Scientist: The target is an HTH merR-type domain-containing protein from Streptomyces: MDGDTLFTIGALTRRTGLTVKTIRFHSDTGIVPPTDRSPAGHRLYAIGALARLDLVRTLRDLGLDLAVILQVLDREVSVPEVAGAHADALEVQIRTLRLRRAVL

The starting antibody Fv, numbered sequentially along its heavy (HC) and light (LC) chains, is: VH: QVQLQQWGAGLLKPSETLSLTCGVYGESIARYDWSWVRQPPGKRLEWIGEIYPDVITEYHPSLKSRVTISLDMSKNQFSLNLTSVTAADTAVYFCARSGGKNVGAYDPWGQGTLVTVSS VL: DIQMTQSPSFVSASVGDRVTITCRASQGVAKYFAWYQQKPGKAPKLVIYAANNLESGVPSRFSGSGSGTEFTLTISSLQPEDFATYYCQHNFESTSFGQGTKLEIK

Folding the sequences together gives this model.
Amino acid sequence: MDGDTLFTIGALTRRTGLTVKTIRFHSDTGIVPPTDRSPAGHRLYAIGALARLDLVRTLRDLGLDLAVILQVLDREVSVPEVAGAHADALEVQIRTLRLRRAVL
Amino acid sequence: QVQLQQWGAGLLKPSETLSLTCGVYGESIARYDWSWVRQPPGKRLEWIGEIYPDVITEYHPSLKSRVTISLDMSKNQFSLNLTSVTAADTAVYFCARSGGKNVGAYDPWGQGTLVTVSS
Amino acid sequence: DIQMTQSPSFVSASVGDRVTITCRASQGVAKYFAWYQQKPGKAPKLVIYAANNLESGVPSRFSGSGSGTEFTLTISSLQPEDFATYYCQHNFESTSFGQGTKLEIK
């Protein structure tokens, strides 16, 4: 859509389902920095901020730590790499639980 | 540089509405986030709520039904209203700034206003 | 919500003593954590932010450490002006304060 559309934090909360405090937290820590400020000084975010917040929410829902999420956003690791490692860890847990059940 | 000054009535009867105002001097209120925090006598600090410059508020769940925080850009002020007060609302009330380089820590604070709810 | 528990609740100490105050969070807050000093009748004053950063104008005898769930404030050599109540605060996605540690002169 229009790449020059800017969103307030209020618009971001409505679209992402995240609280204002959560968005402020990620904005102030630099994970999702504001793109601009309104003439009144309000933080404004481009469409890319919405995508980054959606990614943060998705990765948190998958059970990833904030530290890992930051590595993805900083491009230190890729989403496929993180997803693959997480899936491998879950598979080990499943295998372990199956072994415990079989011995019982 | 930045100073917060607060004012409002300090003595209330039960069921009245607490109303406090915080004036921001030395910077635009639109650049930061603004909180109200209270401290009952001899007790810990309790967060009441916060207002963000795009007029979005968050309140402590236990106070949400009674609290309103408002922002007046033209006067560079923000306010606290707490309805239906009881003796349990007796406290020193502080306004504070957040959302700067201090990663959500509060600095500066207002001077505090003792609010006493009489029986 | 994340509960903040300080220990000890009370310290009696002499000028020159080293004092350590601990704060524990019920869940991890990474480094989104602050310490405040409050004297009677005054507003809190920020001492440490982001777990270990000294606020401007705060004496170097104050230091903070920790991350995650356990944090400490250390005063290496108490001065008369350091007798106050100290509060911890987390600001990880929400905010709350510890119950306070009162530091009194012996």
């Amino acid at each position: 859509m229009d790449g020059d559309t800017l969103f307030t934090i209020g618009a971001l909360t409505r679209r992402t389902g995240l609280t204002v405090k959560t968005i402020r937290f990620h904005s102030d820590t630099g994970i999702v920095p504001p793109t601009d400020r309104s003439p009144a000084g309000h933080r404004l975010y481009a469409i890319g901020a919405l995508a980054r917040l959606d990614l943060v929410r998705t990765l948190r829902d998958l059970g990833l730590d904030l530290a890992v999420i930051l590595q993805v956003l900083d491009r230190e690791v890729s989403v496929p790499e993180v997803a693959g490692a997480h899936a491998d860890a879950l598979e080990v847990q499943i295998r372990t639980l199956r072994l415990r059940r079989a011995v019982l | 540089q930045v100073q917060l000054q607060q004012w409002g009535a300090g003595l209330l009867k039960p069921s009245e509405t607490l109303s406090l105002t915080c004036g921001v001097y030395g910077e635009s209120i639109a650049r930061y986030d603004w909180s109200w925090v209270r401290q009952p006598p001899g007790k810990r600090l309790e967060w009441i709520g916060e207002i963000y410059p795009d007029v979005i508020t968050e309140y402590h769940p236990s106070l949400k039904s009674r609290v309103t925080i408002s922002l007046d850009m033209s006067k560079n002020q923000f306010s606290l209203n707490l309805t239906s007060v009881t003796a349990a609302d007796t406290a020193v009330y502080f306004c504070a700034r957040s959302g700067g380089k201090n990663v959500g820590a509060y600095d500066p604070w207002g001077q505090g206003t003792l609010v006493t709810v009489s029986s | 919500d994340i509960q903040m528990t300080q220990s000890p609740s009370f310290v009696s100490a002499s000028v020159g003593d080293r004092v350590t105050i601990t704060c524990r969070a019920s869940q991890g807050v990474a480094k989104y954590f602050a310490w405040y000093q409050q004297k009677p009748g005054k507003a809190p004053k920020l001492v440490i932010y982001a777990a270990n950063n000294l606020e401007s104008g705060v004496p170097s005898r104050f230091s903070g450490s920790g991350s995650g769930t356990e944090f400490t404030l250390t005063i290496s050599s108490l001065q008369p002006e350091d007798f106050a109540t100290y509060y911890c605060q987390h600001n990880f996605e929400s905010t709350s304060f510890g119950q306070g540690t009162k530091l009194e002169i012996k």

Colleague: All structures and effects here are computed predictions rather than measurements, and real binding may differ.

Scientist: What do HC D54→Q and E58→Q do?

Colleague: Predicted binding is weaker. Both replace an acid in CDR-H2 with a neutral amide, but neither design is placed reliably on the target, so contacts cannot explain the drop.

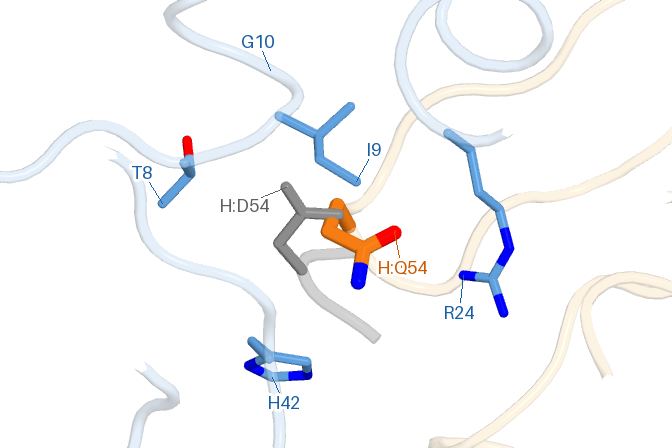
HC D54→Q near target I9, R24 and H42, with the old side chain gray, the new one orange and target residues blue. Here and below, any dashes link polar atoms that lie close in one sampled model; some don't hold up in repeat predictions, and the text doesn't count them.

Scientist: What about LC T95→P?

Colleague: It is expected to hurt. Proline removes a hydroxyl and constrains the CDR-L3 backbone, though with the binding mode still uncertain, either explanation is a guess.

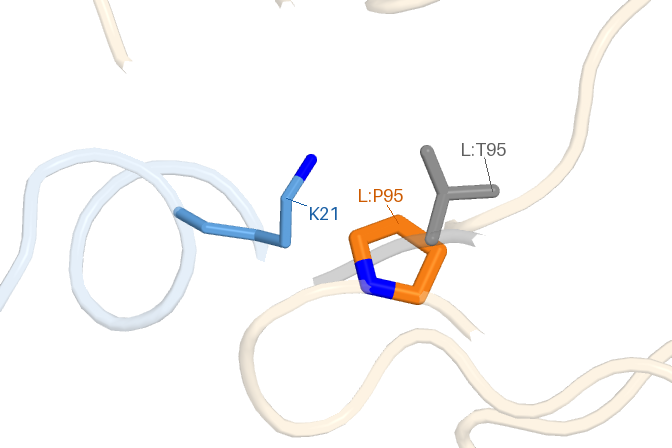
LC T95→P with target K21.

Scientist: And LC Y32→S?

Colleague: Computed binding is about the same. CDR-L1 trades an aromatic ring for a small polar side chain, with no dependable contacts to compare.

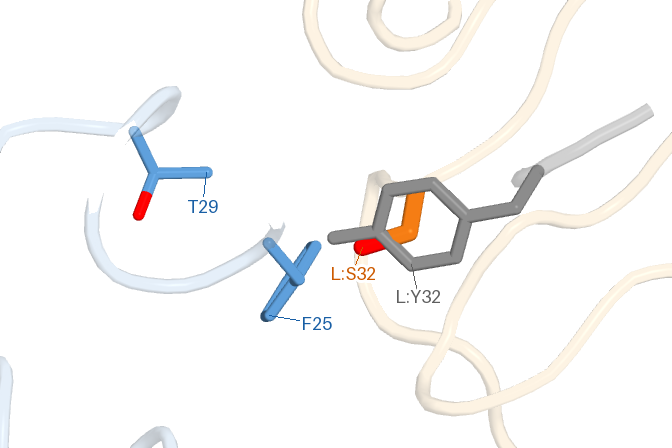
LC Y32→S with target F25 and T29.

Scientist: Suppose LC Y32→S comes with HC D33→Q and P53→T.

Colleague: That mutant is expected to be a weaker binder. It also loses a charge in CDR-H1 and a rigid proline in CDR-H2, but its placement is too uncertain to suggest a cause. The starting design remains the parent.

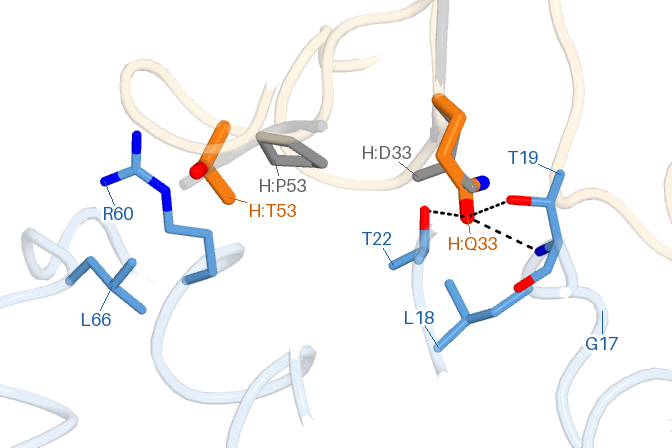
HC D33→Q and P53→T near target T19, T22, R60 and L66, with the old binder laid onto the new pose.

Scientist: How about HC Y52→F with LC Q27→W and F92→Y?

Colleague: Predicted binding is much stronger, and this becomes the parent. The antibody now has a well-defined position. HC F52, in CDR-H2, rests against target V20, K21 and R24. LC W27, in CDR-L1, lies against target R60, L64, D65, L66 and I69 and hydrogen-bonds to the L64 backbone. LC Y92, in CDR-L3, meets target T22, F25, H26 and L66, with a hydrogen bond to H26. Aromatics that can also donate a hydrogen bond plausibly suit this partly greasy surface, but this mutant cannot apportion the credit.

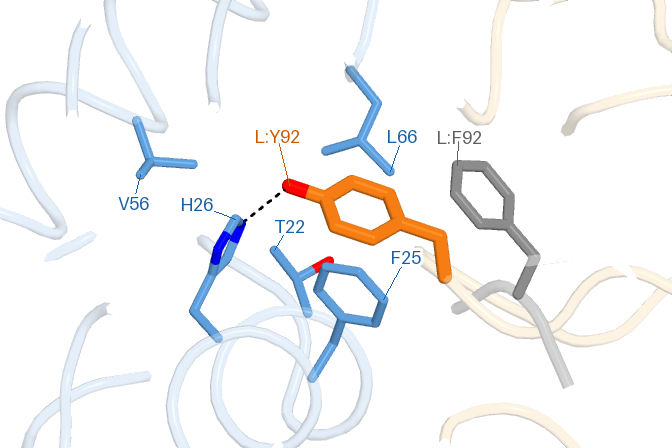
LC F92→Y with target T22, F25, H26, V56 and L66.

Scientist: On that parent, what do HC E58→D, HC V103→Q and LC S94→Y do?

Colleague: Computed binding goes down. HC E58 hydrogen-bonds to the backbone of target V20 and K21, whereas aspartate keeps only the V20 bond. In CDR-H3, HC Q103 gives up valine's packing against target F25 and T29. LC Y94 meets target T19, where serine only grazes K21. The whole antibody also shifts, so no single mutation can be blamed.

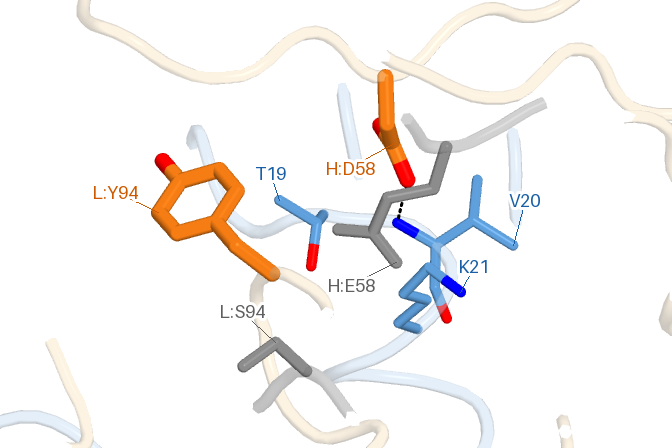
HC E58→D and LC S94→Y with target T19, V20 and K21.

Scientist: What happens with HC D54→F and G99→R?

Colleague: The pair is computed to be highly unfavorable. In the parent, HC D54 sits against target H42, and HC G99 in CDR-H3 just brushes target D28. The mutant has no reliable placement. Added bulk or altered charge could be responsible, at either site.

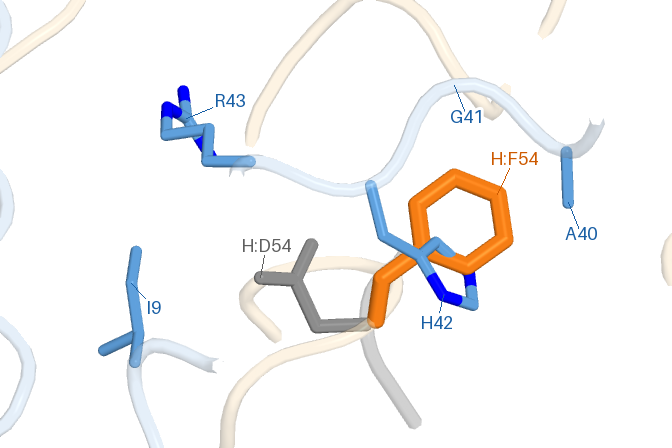
HC D54→F near target I9, H42 and R43, with the mutant laid onto the parent's pose.

Scientist: And HC E58→D by itself?

Colleague: Predicted binding is far weaker, a larger drop than in the triple mutant containing it. Aspartate keeps the bond to the target K21 backbone but loses the V20 bond and the packing on T19 and V20. LC A30 and LC E93 also lose their packing against target A67 and R60, respectively. The charge is unchanged, so the shorter reach is the likely problem.

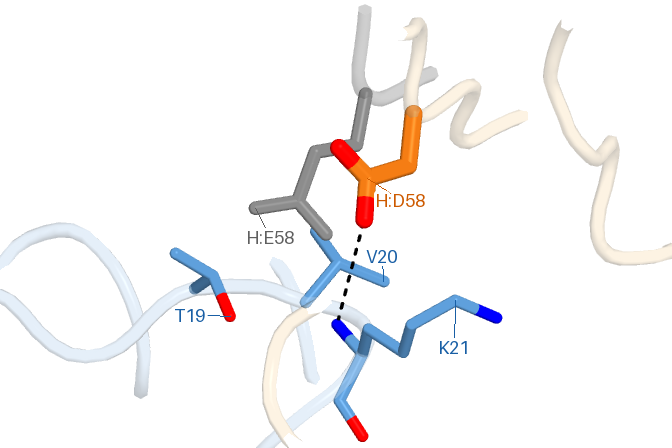
HC E58→D with target T19, V20 and K21.

Scientist: What does HC P53→D do?

Colleague: It is expected to help, and it is carried forward. Proline makes only glancing contact with target H42, while aspartate forms salt bridges with target R24 and R43. An acid here in CDR-H2 appears to complement that pair of positive charges.

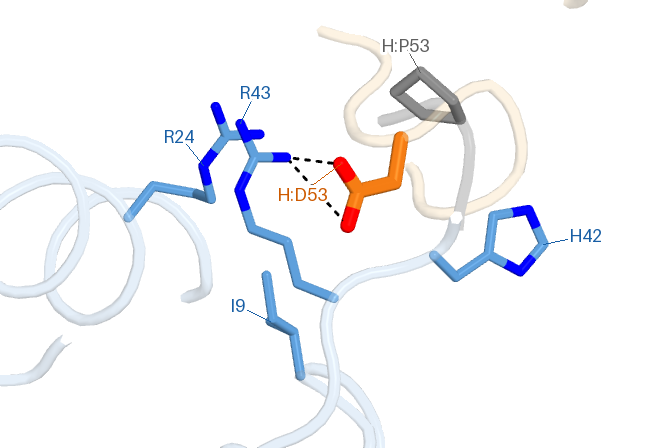
HC P53→D with target I9, R24, H42 and R43.

Scientist: How do HC F52→Q and D54→S fare?

Colleague: This mutant is expected to be a weaker binder. HC Q52 still meets target V20 and R24 and adds a hydrogen bond to R24, but loses the ring's contact with K21. HC D53 also loses its salt bridge to target R24. HC position 54 only skims target H42 with either residue, so the missing ring may matter more, though it is not isolated.

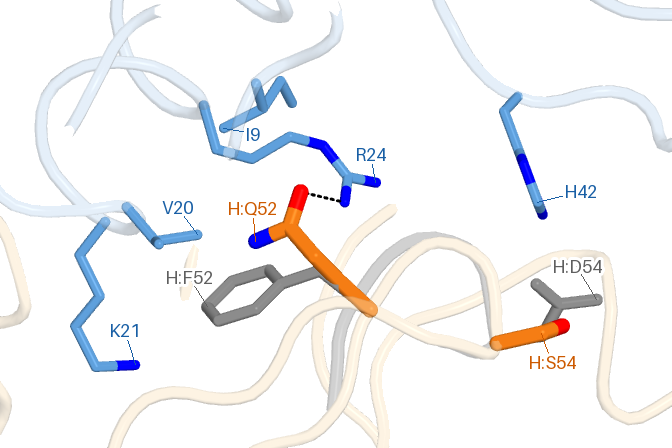
HC F52→Q and D54→S with target V20, K21, R24 and H42.

Scientist: What about reverting one position, with LC Y92→F?

Colleague: Computed binding goes down sharply. Phenylalanine still touches target F25 and L66, but loses the hydrogen bond to H26, the backbone bond to T22 and the packing on both. LC W27 loses its hold on target L64, and HC D53 its bridge to target R24. New heavy-chain contacts with target R24, H42 and R43 do not compensate. Only a hydroxyl is removed, which suggests that it helps seat the whole interface.

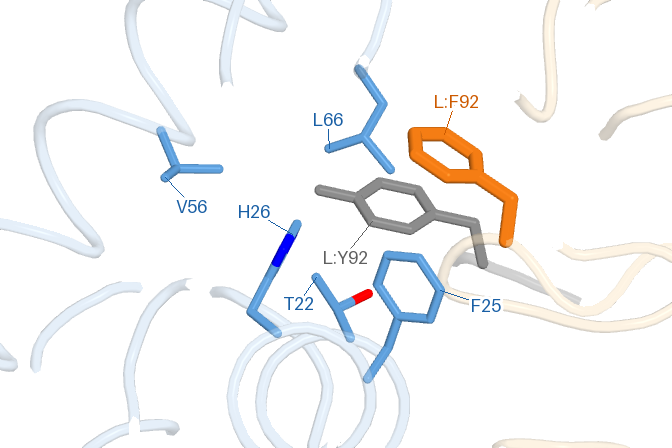
LC Y92→F with target T22, F25, H26, V56 and L66.

Scientist: And HC F52→S and V55→L together with LC W27→M?

Colleague: They are expected to hurt badly, and the antibody no longer has a trustworthy position. HC V55 has only marginal contact with target H42 in the parent, while HC F52 covers target V20, K21 and R24, and LC W27 covers the patch around target L64. Losing both rings is a plausible cause, but the three effects cannot be separated.

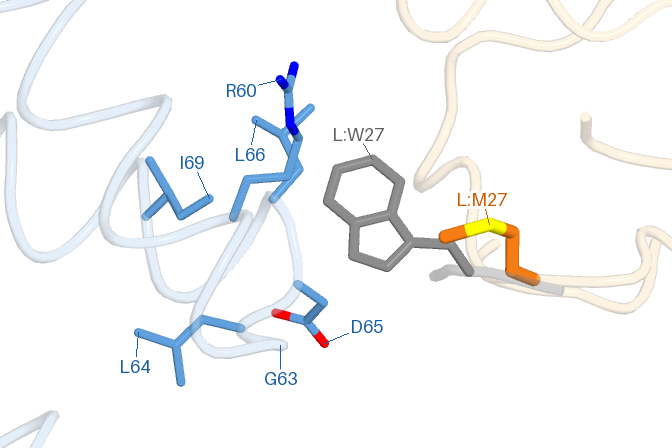
LC W27→M with target R60, L64, D65, L66 and I69.

Scientist: What comes of HC E58→Q with K101→P?

Colleague: Computed binding goes up, and this is the new parent. Glutamine has glutamate's length and keeps both bonds to the backbone of target V20 and K21, packing against T19 and K21 rather than T19 and V20. HC position 101 has no consistent target contact either way, though proline might stiffen CDR-H3. Elsewhere, HC D54 gains a bond to the target R43 backbone and HC V103 loses contact with target F25. Either mutation could supply the benefit.

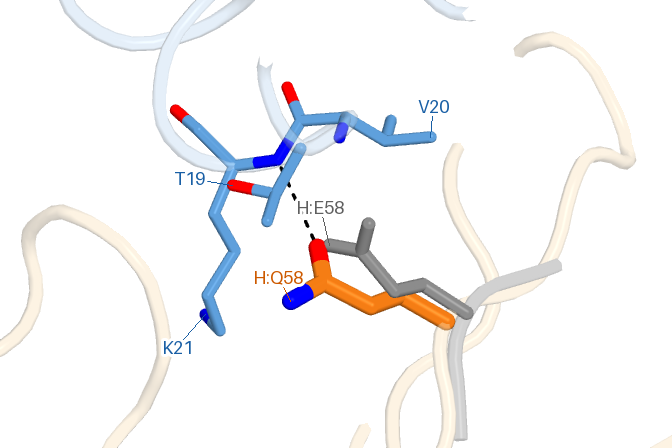
HC E58→Q with target T19, V20 and K21.

Scientist: How about LC V29→L and Y32→F?

Colleague: Predicted binding hardly changes, so the parent stays. LC position 29 only grazes target L66 in both designs. The ring at LC position 32 keeps target F25 and trades L66 for L70, while HC Y106 gains a hydrogen bond to target K21. This tyrosine's hydroxyl seems dispensable.

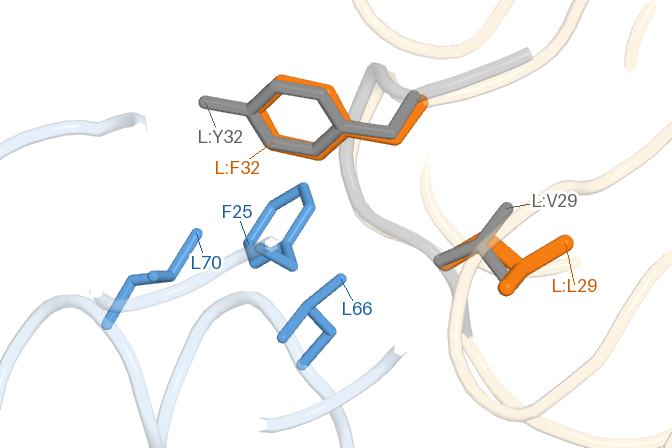
LC Y32→F and V29→L with target F25, L66 and L70.

Scientist: What does LC A30→S do?

Colleague: It is computed to be roughly neutral and is not kept. Both small side chains fit against target L66 and A67, and the hydroxyl finds no hydrogen-bond partner on the target. HC V55 gains packing against target H42 without evident benefit.

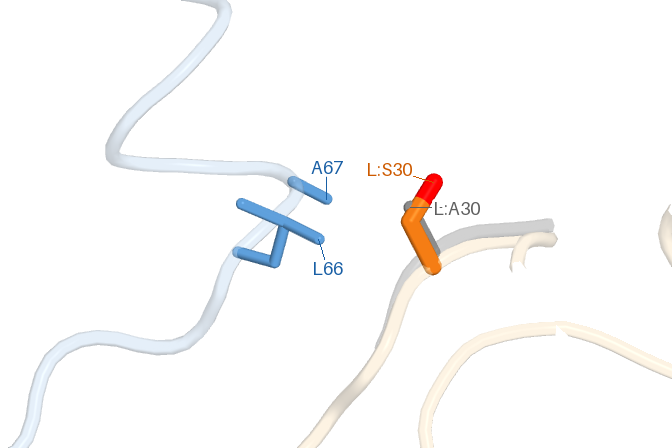
LC A30→S with target L66 and A67.

Scientist: And HC I56→L?

Colleague: Computed binding stays about level, so the parent is retained. In CDR-H2, isoleucine touches target V20, and leucine also reaches I9 and G10. The contacts do not explain why that wider coverage brings no gain.

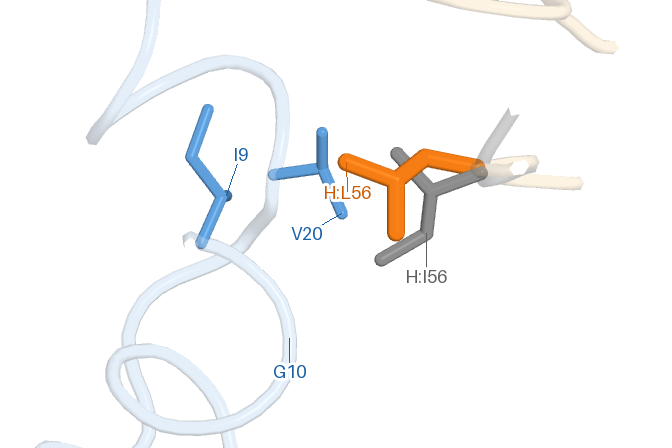
HC I56→L with target I9, G10 and V20.

Scientist: Which design comes out best overall?

Colleague: The one carrying HC Y52→F, P53→D, E58→Q and K101→P with LC Q27→W and F92→Y. It has a confidently modelled interface and is expected to be a much stronger binder than the start: VH: QVQLQQWGAGLLKPSETLSLTCGVYGESIARYDWSWVRQPPGKRLEWIGEIFDDVITQYHPSLKSRVTISLDMSKNQFSLNLTSVTAADTAVYFCARSGGPNVGAYDPWGQGTLVTVSS VL: DIQMTQSPSFVSASVGDRVTITCRASWGVAKYFAWYQQKPGKAPKLVIYAANNLESGVPSRFSGSGSGTEFTLTISSLQPEDFATYYCQHNYESTSFGQGTKLEIK

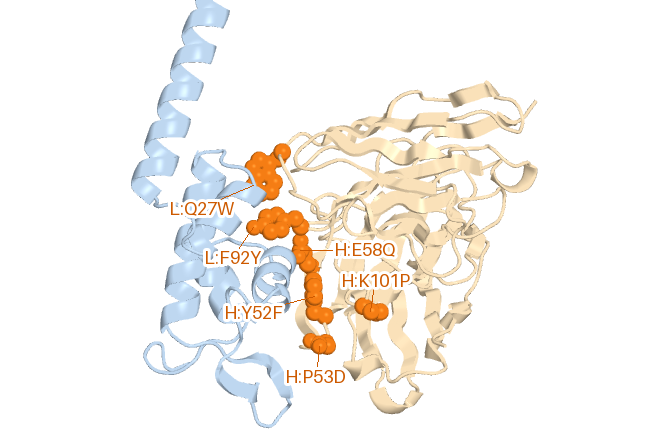
The whole final complex, with the target pale blue, the binder pale orange and side chains that differ from the start as orange spheres.

Scientist: So what does this target want from a binder?

Colleague: The predictions favor aromatics on its hydrophobic patches and acids facing its basic residues. The clearest single cases are tyrosine at LC 92, bonding to target H26, and aspartate at HC 53, bridging target R24 and R43. Tryptophan at LC 27, near target L64 and L66, and phenylalanine at HC 52, over target V20, K21 and R24, are supported only by combined mutations. HC 58 appears to need the reach of glutamine or glutamate to bond to the target backbone at both V20 and K21. Further modelled salt bridges join HC D33 to target R24, HC E50 to target K21, HC D54 to target R43 and LC E93 to target R60.

Conservative changes at LC 29, 30 and 32 and HC 56 make little computed difference. The predictions argue against shortening HC 58, removing the hydroxyl of LC Y92, combinations that strip the rings from HC 52 or LC 27, and placing bulky residues at HC 54 and 99 together.